Editing an antibody Fv against a DUF2442 protein

The target was a DUF2442 domain-containing protein from Pseudomonadota: MHKHNIRQAKYHDGYKIFLGFDDGLKGIVDLKNFIFNNSFSAFKRLQDKNQFKNFILENHTLAWGNDLDLAPEFLYDLLKKTIKN

The starting Fv, numbered sequentially along each chain, was: VH: DVQLQESGPSLVKPSQTLSLTCSVTGDSITSSSWSWIRKFPGNRLEYMGYVDYDGDTYYNPSLKSRISITRDTSKNQYYLDLNSVTTEDTATYYCANRDLDYWGQGTLVTVSA VL: DIVLTQSPATLSVTPGNSVSLSCRASQSVYKILHWYQQKSHESPRLLIKFANELESGIPSRFSGSGSGTDFTLSINSVETEDFGMYFCQQEEAEPDTFGGGTKLEIK

Predicted starting complex, target first:
């Protein structure tokens, strides 16, 4: 079972990030629906774009400090659906 | 590490299919995505398409009706077929990974009567 | 398709001098713009990713800047091995496209 590692991430605009995975899957993900339409209070601060774009790559995935991160499998599946629809 | 090498004919007649092979060493083709790019006389580069780690393909819309990219995982090779070629398809053809940081040496294919 | 226009088409320089190469996009590509070098009889070599991120193993005399539609590749103190073609490439929108190239040659 292959672990999906993010190799590169670049802020695009809005709530979009360009992601590149170690297997060559790459493109722009839009996280707006996730950030605005989930019930996890920890993610509400990311509705502020200044906080959203201050991400880092930590443990091979997107992170925003204070143990706030997204599962790389979630990001991979989201990107794959965006590209392959 | 990863090495790519193109092979195939250097001369193809108009209306025929241009067929090229890319041999990959140093990595399994199922662990990444792999591209074809061509460089026309006059130095214009065109991204042709890729095959991903699952075997799904993306093709440049300008080529979509003529292009096919396939792979043979047992040989660690992937292939380009370009149908119905004209003299305008004369170019140096490169294989490369999806990130375009590993390239083959390129092979010139001339389309001429 | 996004058109990338590179200028000048040819740039003649004496080794030791510095140069800047321009790439202009027909619409914003944000920072999703990369630079390649291709020397005679060689395949392209990735120099810079995302407008300004130097690729591993590339000399620090190379640098990039810009975002949106206007991008610059700079080479400080050009060396004889730097002569060749330079291309920009965008991945903002499919299909990926390349600029027409700038030839860097000895003056």
């Amino acid at each position: 079972m292959h672990k999906h590692n993010i190799r590169q991430a670049k802020y695009h605009d809005g709530y979009k990030i360009f992601l590149g995975f170690d297997d060559g899957l790459k493109g722009i993900v839009d996280l707006k629906n996730f950030i605005f339409n989930n019930s996890f209070s920890a993610f509400k601060r990311l509705q502020d774009k200044n906080q959203f774009k201050n991400f880092i790559l930590e443990n091979h995935t997107l992170a925003w400090g204070n143990d706030l991160d997204l599962a790389p499998e979630f990001l991979y599946d989201l990107l794959k659906k965006t590209i392959k629809n | 590490d990863v090495q790519l090498q193109e092979s195939g004919p250097s001369l193809v007649k108009p209306s025929q299919t241009l067929s090229l092979t890319c041999s990959v060493t140093g990595d399994s083709i199922t662990s990444s995505s792999w591209s074809w790019i061509r460089k026309f006389p006059g130095n214009r580069l065109e991204y042709m398409g890729y095959v991903d780690y699952d075997g799904d393909t993306y093709y440049n819309p300008s080529l979509k009706s003529r292009i096919s990219i396939t792979r043979d995982t047992s040989k660690n090779q992937y292939y380009l077929d370009l149908n119905s070629v004209t003299t305008e398809d004369t170019a140096t053809y490169y294989c490369a990974n999806r990130d375009l940081d590993y390239w083959g040496q390129g092979t010139l294919v001339t389309v001429s009567a | 398709d996004i058109v990338l226009t590179q200028s000048p088409a040819t740039l003649s320089v004496t080794p030791g001098n510095s140069v800047s190469l321009s790439c202009r996009a027909s619409q914003s590509v944000y920072k999703i713009l990369h630079w390649y070098q291709q020397k005679s009889h060689e395949s392209p070599r990735l120099l810079i990713k995302f407008a300004n991120e130097l690729e591993s193993g590339i000399p620090s005399r190379f640098s990039g800047s810009g975002s949106g539609t206007d991008f610059t590749l700079s080479i400080n103190s050009v060396e004889t091995e730097d002569f060749g073609m330079y291309f920009c490439q965008q991945e903002e929108a499919e299909p990926d496209t390349f600029g027409g190239g700038t030839k860097l040659e000895i003056k």

Every structure and binding outcome here came from computation, and none was measured.

Round 1 made the edit light Y30D, which underperformed the starting design in silico by a wide margin. Light Tyr30, in CDR-L1, had rested against target His12 and Asp13, and with aspartate there the Fv could not be placed reliably. The edit probably cost a packing surface while also bringing a negative charge near target Asp13. The starting design remained the template, the best design so far and the base for further edits.

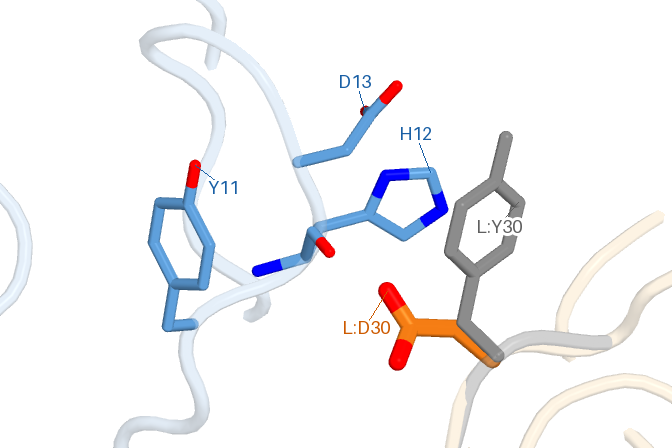
Light Y30D overlaid on the earlier pose near target Tyr11, His12 and Asp13, with the old side chain gray, the new one orange and target residues blue. Here and below, any dashes link polar atoms that lie close in one sampled model; the description keeps to bonds found in a majority of the models.

Round 2 tried heavy R98K, and it was predicted to destabilize the complex greatly. Heavy Arg98, in CDR-H3, had lain against target Lys26 and formed a backbone hydrogen bond with it, despite their like charges. The variant gave no dependable binding mode. Since lysine kept the charge, arginine's longer reach or flat guanidinium group may have been what mattered.

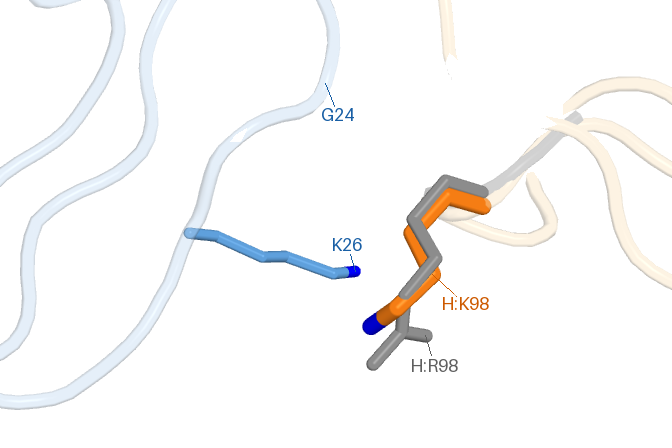
Heavy R98K overlaid on the earlier pose, with target Gly24 and Lys26.

In round 3, heavy R98Y was expected to hurt badly. The arginine's contact with target Lys26 gave way to an uncertain model of the complex. An aromatic ring evidently substituted no better than lysine, even though it removed the like charge, which suggested a need for arginine's particular shape and polarity. The template kept heavy Arg98.

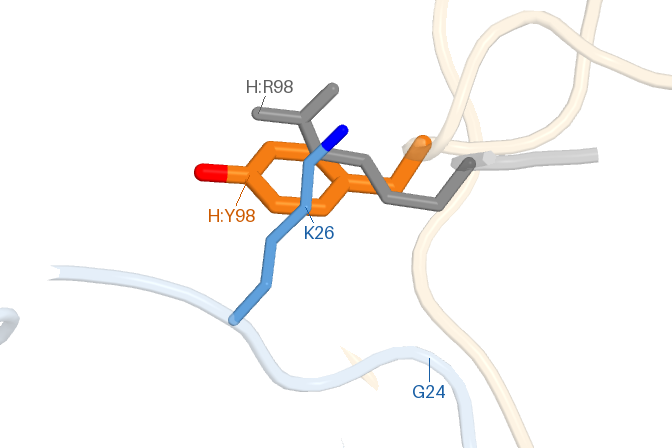
Heavy R98Y beside target Gly24 and Lys26.

Round 4 combined heavy D54Q, light Y30L and light E92V, and performed about level with the template in silico. The Fv, however, sat differently on the target. Heavy position 54, in CDR-H2, exchanged a salt bridge with target Lys80 for a hydrogen bond to target His60. Light Leu30 found no lasting partner. In CDR-L3, light Glu92 had packed against and hydrogen-bonded to target His12, whereas valine only grazed target Lys26. With the pose changed, the tie said little about any single edit, and none was kept.

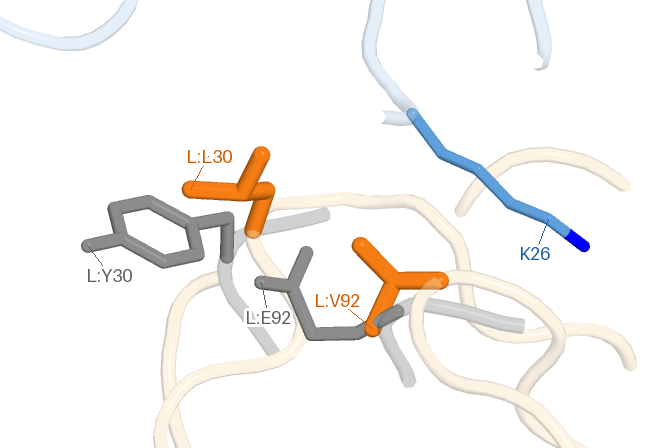
Light E92V and Y30L with target Lys26, the old binder overlaid on the new pose.

Round 5 introduced heavy D99N, which outperformed the template in silico. Heavy Asp99, in CDR-H3, had formed salt bridges with target Arg7 and Lys26, while asparagine only brushed those residues and target Phe21 and Gly24. These contacts did not explain the gain. One possibility was that a neutral amide sat more comfortably near heavy Asp101, which paired with target Arg7 in the new model. The edit entered the template.

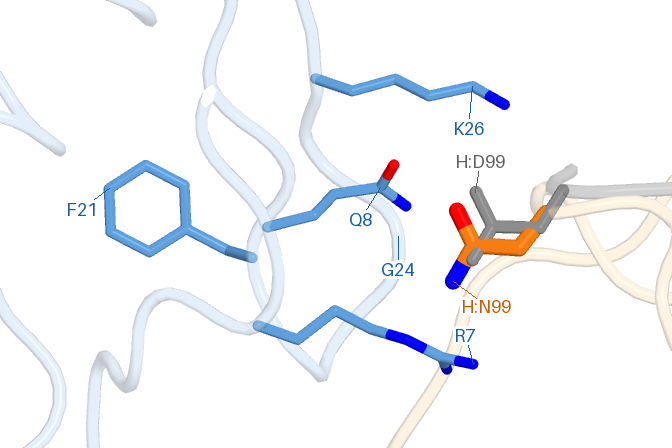
Heavy D99N among target Arg7, Gln8, Phe21, Gly24 and Lys26.

Round 6 brought together heavy S33Q, heavy D101Q and light Y30L, a set predicted to destabilize the complex severely. In the template, heavy Ser33 of CDR-H1 had hydrogen-bonded to the backbone of target Asp23, heavy Asp101 had bridged to target Arg7, and light Tyr30 had covered target His12 and Asp13. No credible pose emerged, so added bulk, lost charge and the missing ring could not be separated as causes.

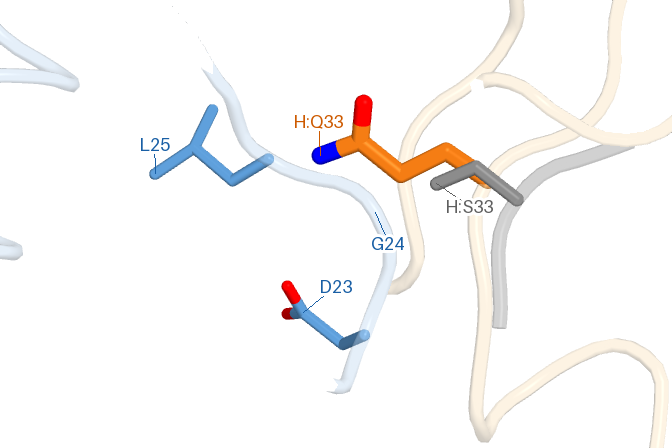
Heavy S33Q beside target Asp23, Gly24 and Leu25.

For round 7 the edits were heavy S33N, light Y30L and light I32T, and together they were expected to hurt greatly. Besides altering the partners of target Asp23, His12 and Asp13, they put a smaller, polar residue where light Ile32 of CDR-L1 had met target His12 and Phe18. The Fv's placement became unreliable. Weaker hydrophobic packing was a plausible contributor, though no edit was isolated.

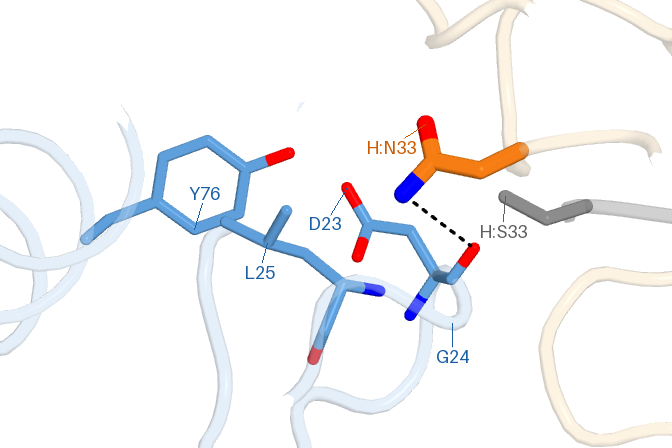
Heavy S33N with target Asp23, Gly24, Leu25 and Tyr76.

Round 8 tested light Y30F, which was expected to make little difference. Phenylalanine lay against target His12 and Asp13 just as tyrosine had. Read alongside the aspartate result, this suggested that the ring did the work and the hydroxyl was dispensable. The template retained tyrosine.

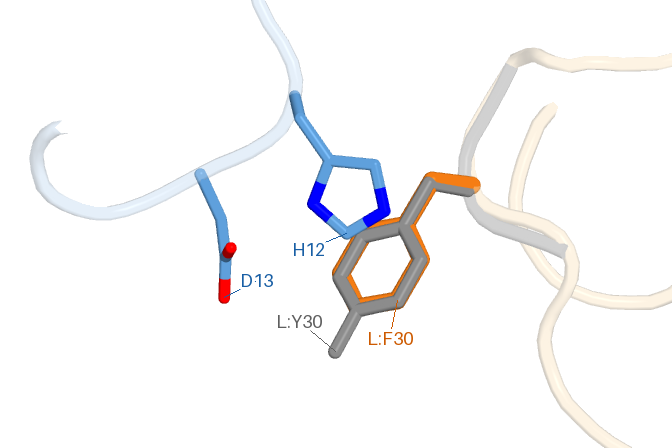
Light Y30F beside target His12 and Asp13.

Heavy D56N, the edit in round 9, heavily underperformed the template in silico. Heavy Asp56, in CDR-H2, had only skimmed target Lys84. In the variant the Fv shifted, leaving asparagine in faint contact with target Arg7. So slight an original contact hardly explained the loss, but the negative charge may have helped orient the loop toward the target helix bearing Lys80 and Lys84.

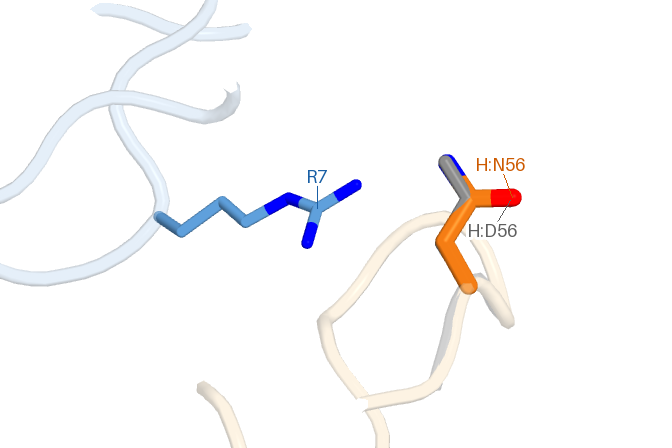
Heavy D56N with target Arg7, the old binder overlaid on the new pose.

Round 10 made heavy S31R and was predicted to leave the complex about as stable as before. Both serine and arginine at this CDR-H1 position made only glancing contact with target Asp23. The added positive charge formed no salt bridge with that acid, and the edit was not carried forward.

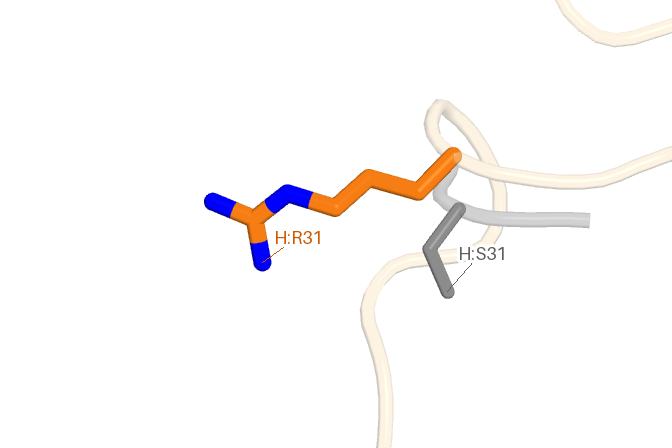
Heavy S31R, with no target residue close enough to be drawn.

Round 11 joined heavy D54E, D56N and D101S, and the variant underperformed sharply in silico. Heavy Asp54 and Asp101 had formed salt bridges with target Lys80 and Arg7, respectively, and heavy Asp56 had sat near target Lys84. With one acid lengthened and the others neutralized, no trustworthy pose remained. Heavy D56N had caused a large predicted loss alone, so the cost of its companions stayed unknown.

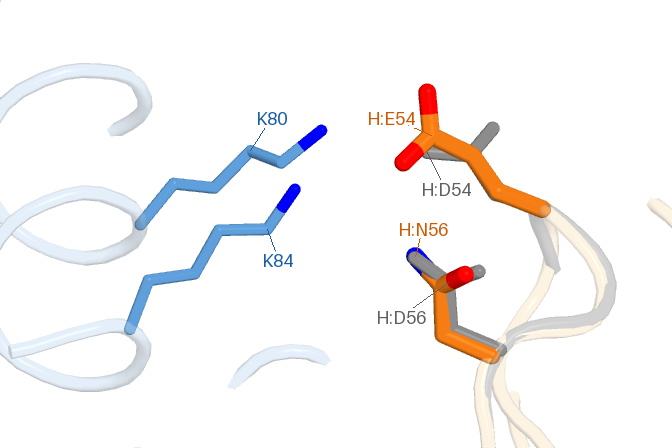
Heavy D54E and D56N overlaid on the earlier pose, with target Lys80 and Lys84.

In round 12, heavy D56S was predicted to destabilize the complex strongly. The aspartate's marginal contact with target Lys84 gave way to a model with no settled binding mode. Serine and asparagine both remain polar but lack the charge, which strengthened the inference that this position needed an acid.

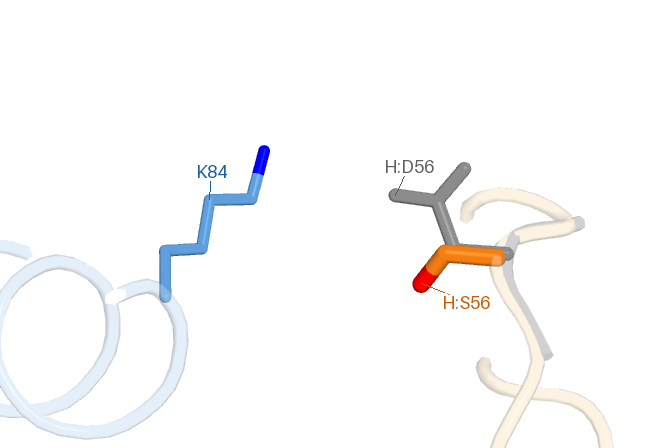
Heavy D56S overlaid on the earlier pose, with target Lys84.

Round 13 applied heavy S33H, light I32L and light F50Y, which together were expected to hurt a great deal. Heavy His33 kept the main-chain hydrogen bond with target Asp23, pressed against target Asp23, Gly24 and Leu25, and bonded to the Leu25 backbone. Light Leu32 held target Phe18 but lost His12, while light Tyr50, in CDR-L2, preserved the packing against target Gln8, Lys10 and Phe18. Elsewhere, heavy Tyr53 came away from target Asp23, and light Lys31 from target Lys10. The new contacts may have come at their neighbours' expense, but no single edit could be blamed.

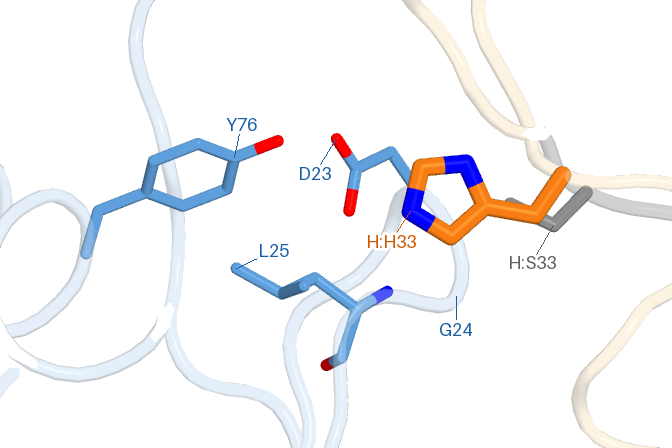
Heavy S33H with target Asp23, Gly24, Leu25 and Tyr76.

With light I32G, round 14 greatly underperformed the template in silico. Glycine removed the side chain that had nestled against target His12 and Phe18, and the complex could no longer be modelled with confidence. Lost hydrophobic cover and a more flexible CDR-L1 were both plausible causes.

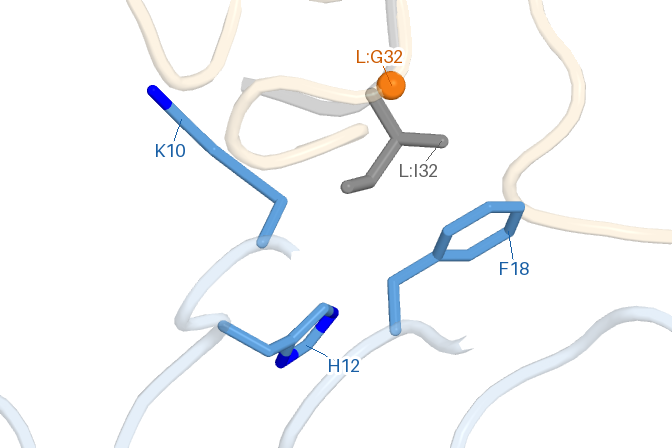
Light I32G overlaid on the earlier pose, with target Lys10, His12 and Phe18.

Round 15 combined heavy S33G, heavy D52L and light K31Q, and was predicted to stabilize the complex. Heavy Gly33 gave up serine's extra hydrogen bond but kept the main-chain bond to target Asp23. In CDR-H2, heavy Asp52 had had no consistent partner, whereas leucine lightly touched target Leu25 and Lys80. Light Gln31 lay against target Lys10 as lysine had, now without the like charge.

Nearby, heavy Asp56 gained a salt bridge with target Lys80 and heavy Asn99 a hydrogen bond to the backbone of target Phe21, while heavy Tyr53 lost its hydrogen bond to target Tyr76. A closer fit and less repulsion might have explained the gain, but the credit belonged to the set. All three edits joined the template.

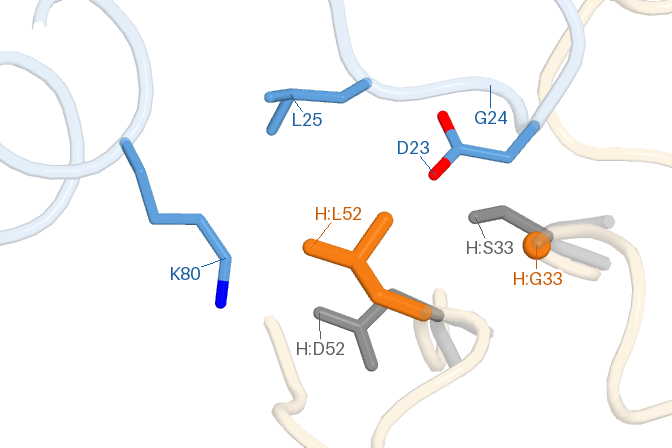
Heavy S33G and D52L with target Asp23, Gly24, Leu25 and Lys80.

Round 16 tried heavy N99V, an edit expected to hurt. By then heavy Asn99 rested on target Arg7 and hydrogen-bonded to the backbone of target Phe21 and Asp22. Valine made only loose contact with target Arg7, Phe21, Gly24 and Lys26. Its side chain cannot form hydrogen bonds, which probably accounted for the loss, and asparagine stayed.

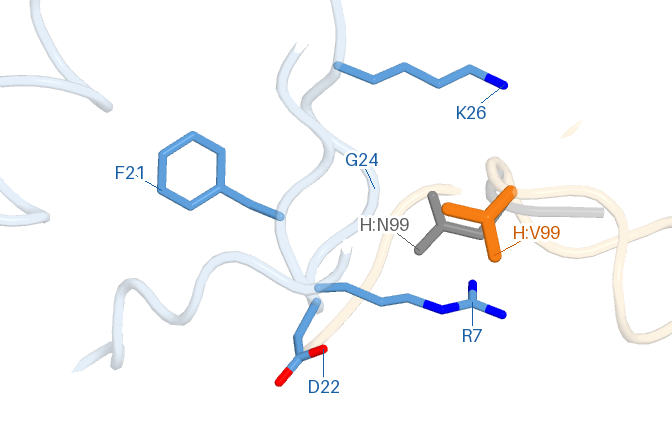
Heavy N99V among target Arg7, Phe21, Asp22, Gly24 and Lys26.

In round 17, light I32L on its own underperformed the template in silico. Isoleucine had packed against target Lys10 and Phe18, and leucine instead met target His12, Phe18 and Ile28. Heavy Leu52 settled onto target Leu25, but heavy Asn99 lost its packing with target Arg7 and its bond to target Phe21, and light Glu92 no longer rested on target His12. A change in branching alone seemed to disturb the fit of both chains, and the template kept isoleucine.

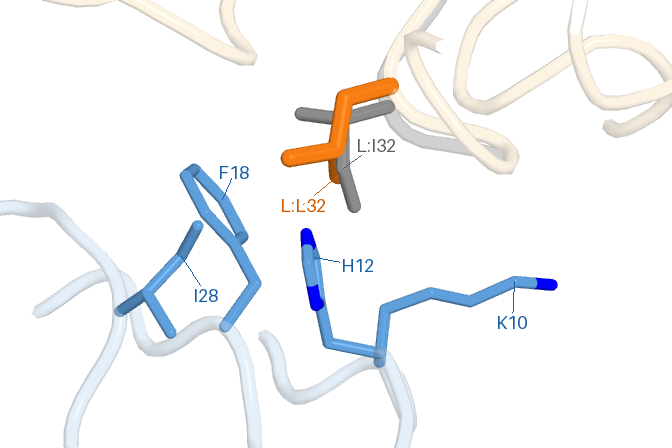
Light I32L with target Lys10, His12, Phe18 and Ile28.

Round 18 made heavy S32Y, which was expected to help. Serine and tyrosine at this CDR-H1 position both just grazed target Asp22 and Asp23, so the contacts offered no explanation. The larger side chain may have steadied the loop. The edit was carried into the template.

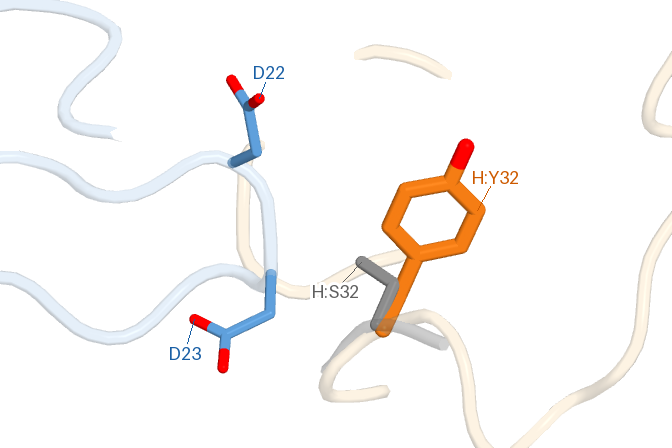
Heavy S32Y beside target Asp22 and Asp23.

That template was the best design overall. It carried heavy S32Y, S33G, D52L and D99N with light K31Q, far outperformed the starting design in silico, and had a confidently predicted interface.

Its sequence was: VH: DVQLQESGPSLVKPSQTLSLTCSVTGDSITSYGWSWIRKFPGNRLEYMGYVLYDGDTYYNPSLKSRISITRDTSKNQYYLDLNSVTTEDTATYYCANRNLDYWGQGTLVTVSA VL: DIVLTQSPATLSVTPGNSVSLSCRASQSVYQILHWYQQKSHESPRLLIKFANELESGIPSRFSGSGSGTDFTLSINSVETEDFGMYFCQQEEAEPDTFGGGTKLEIK

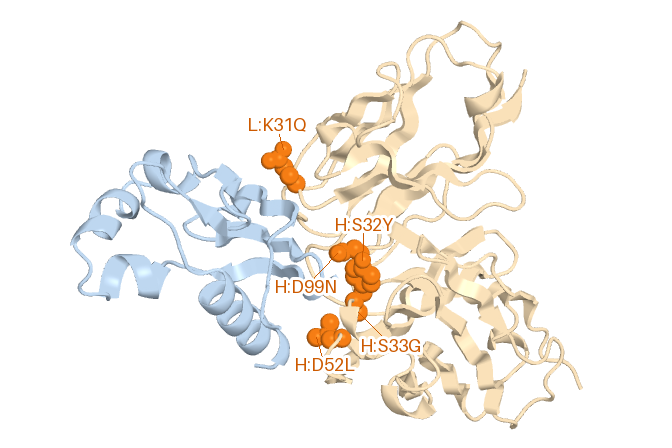
The whole final complex, with the target pale blue, the binder pale orange and side chains that differ from the start as orange spheres.

On the heavy chain, the predictions favored acids facing the target's basic residues: Asp54 and Asp56 at target Lys80, and Asp101 at target Arg7. Along the target stretch from Phe21 to Lys26, they favored hydrogen bonds involving backbone, made by a small residue at heavy 33, arginine at heavy 98 and a neutral amide at heavy 99. Heavy Tyr53 supplied a ring against target Tyr76. Tyrosine at heavy 32 was preferred despite little direct contact, and leucine at heavy 52 was supported only as part of a set.

On the light chain, they favored an aromatic ring at position 30 against target His12 and Asp13, and isoleucine at 32 alongside Phe50 over target Lys10 and Phe18. Light Glu53, Glu91 and Glu92 surrounded this patch, pairing with target Lys10, Lys26 and His12, respectively, and neutral light Gln31 lay beside target Lys10. None of these polar residues was tested alone.

The changes to avoid, by these predictions, were neutralizing heavy Asp56, replacing heavy Arg98 even with lysine, putting valine at heavy 99 or aspartate at light 30, and removing or rebranching the side chain of light Ile32. Larger residues at heavy 33 appeared only in combinations, all of which fared poorly in silico.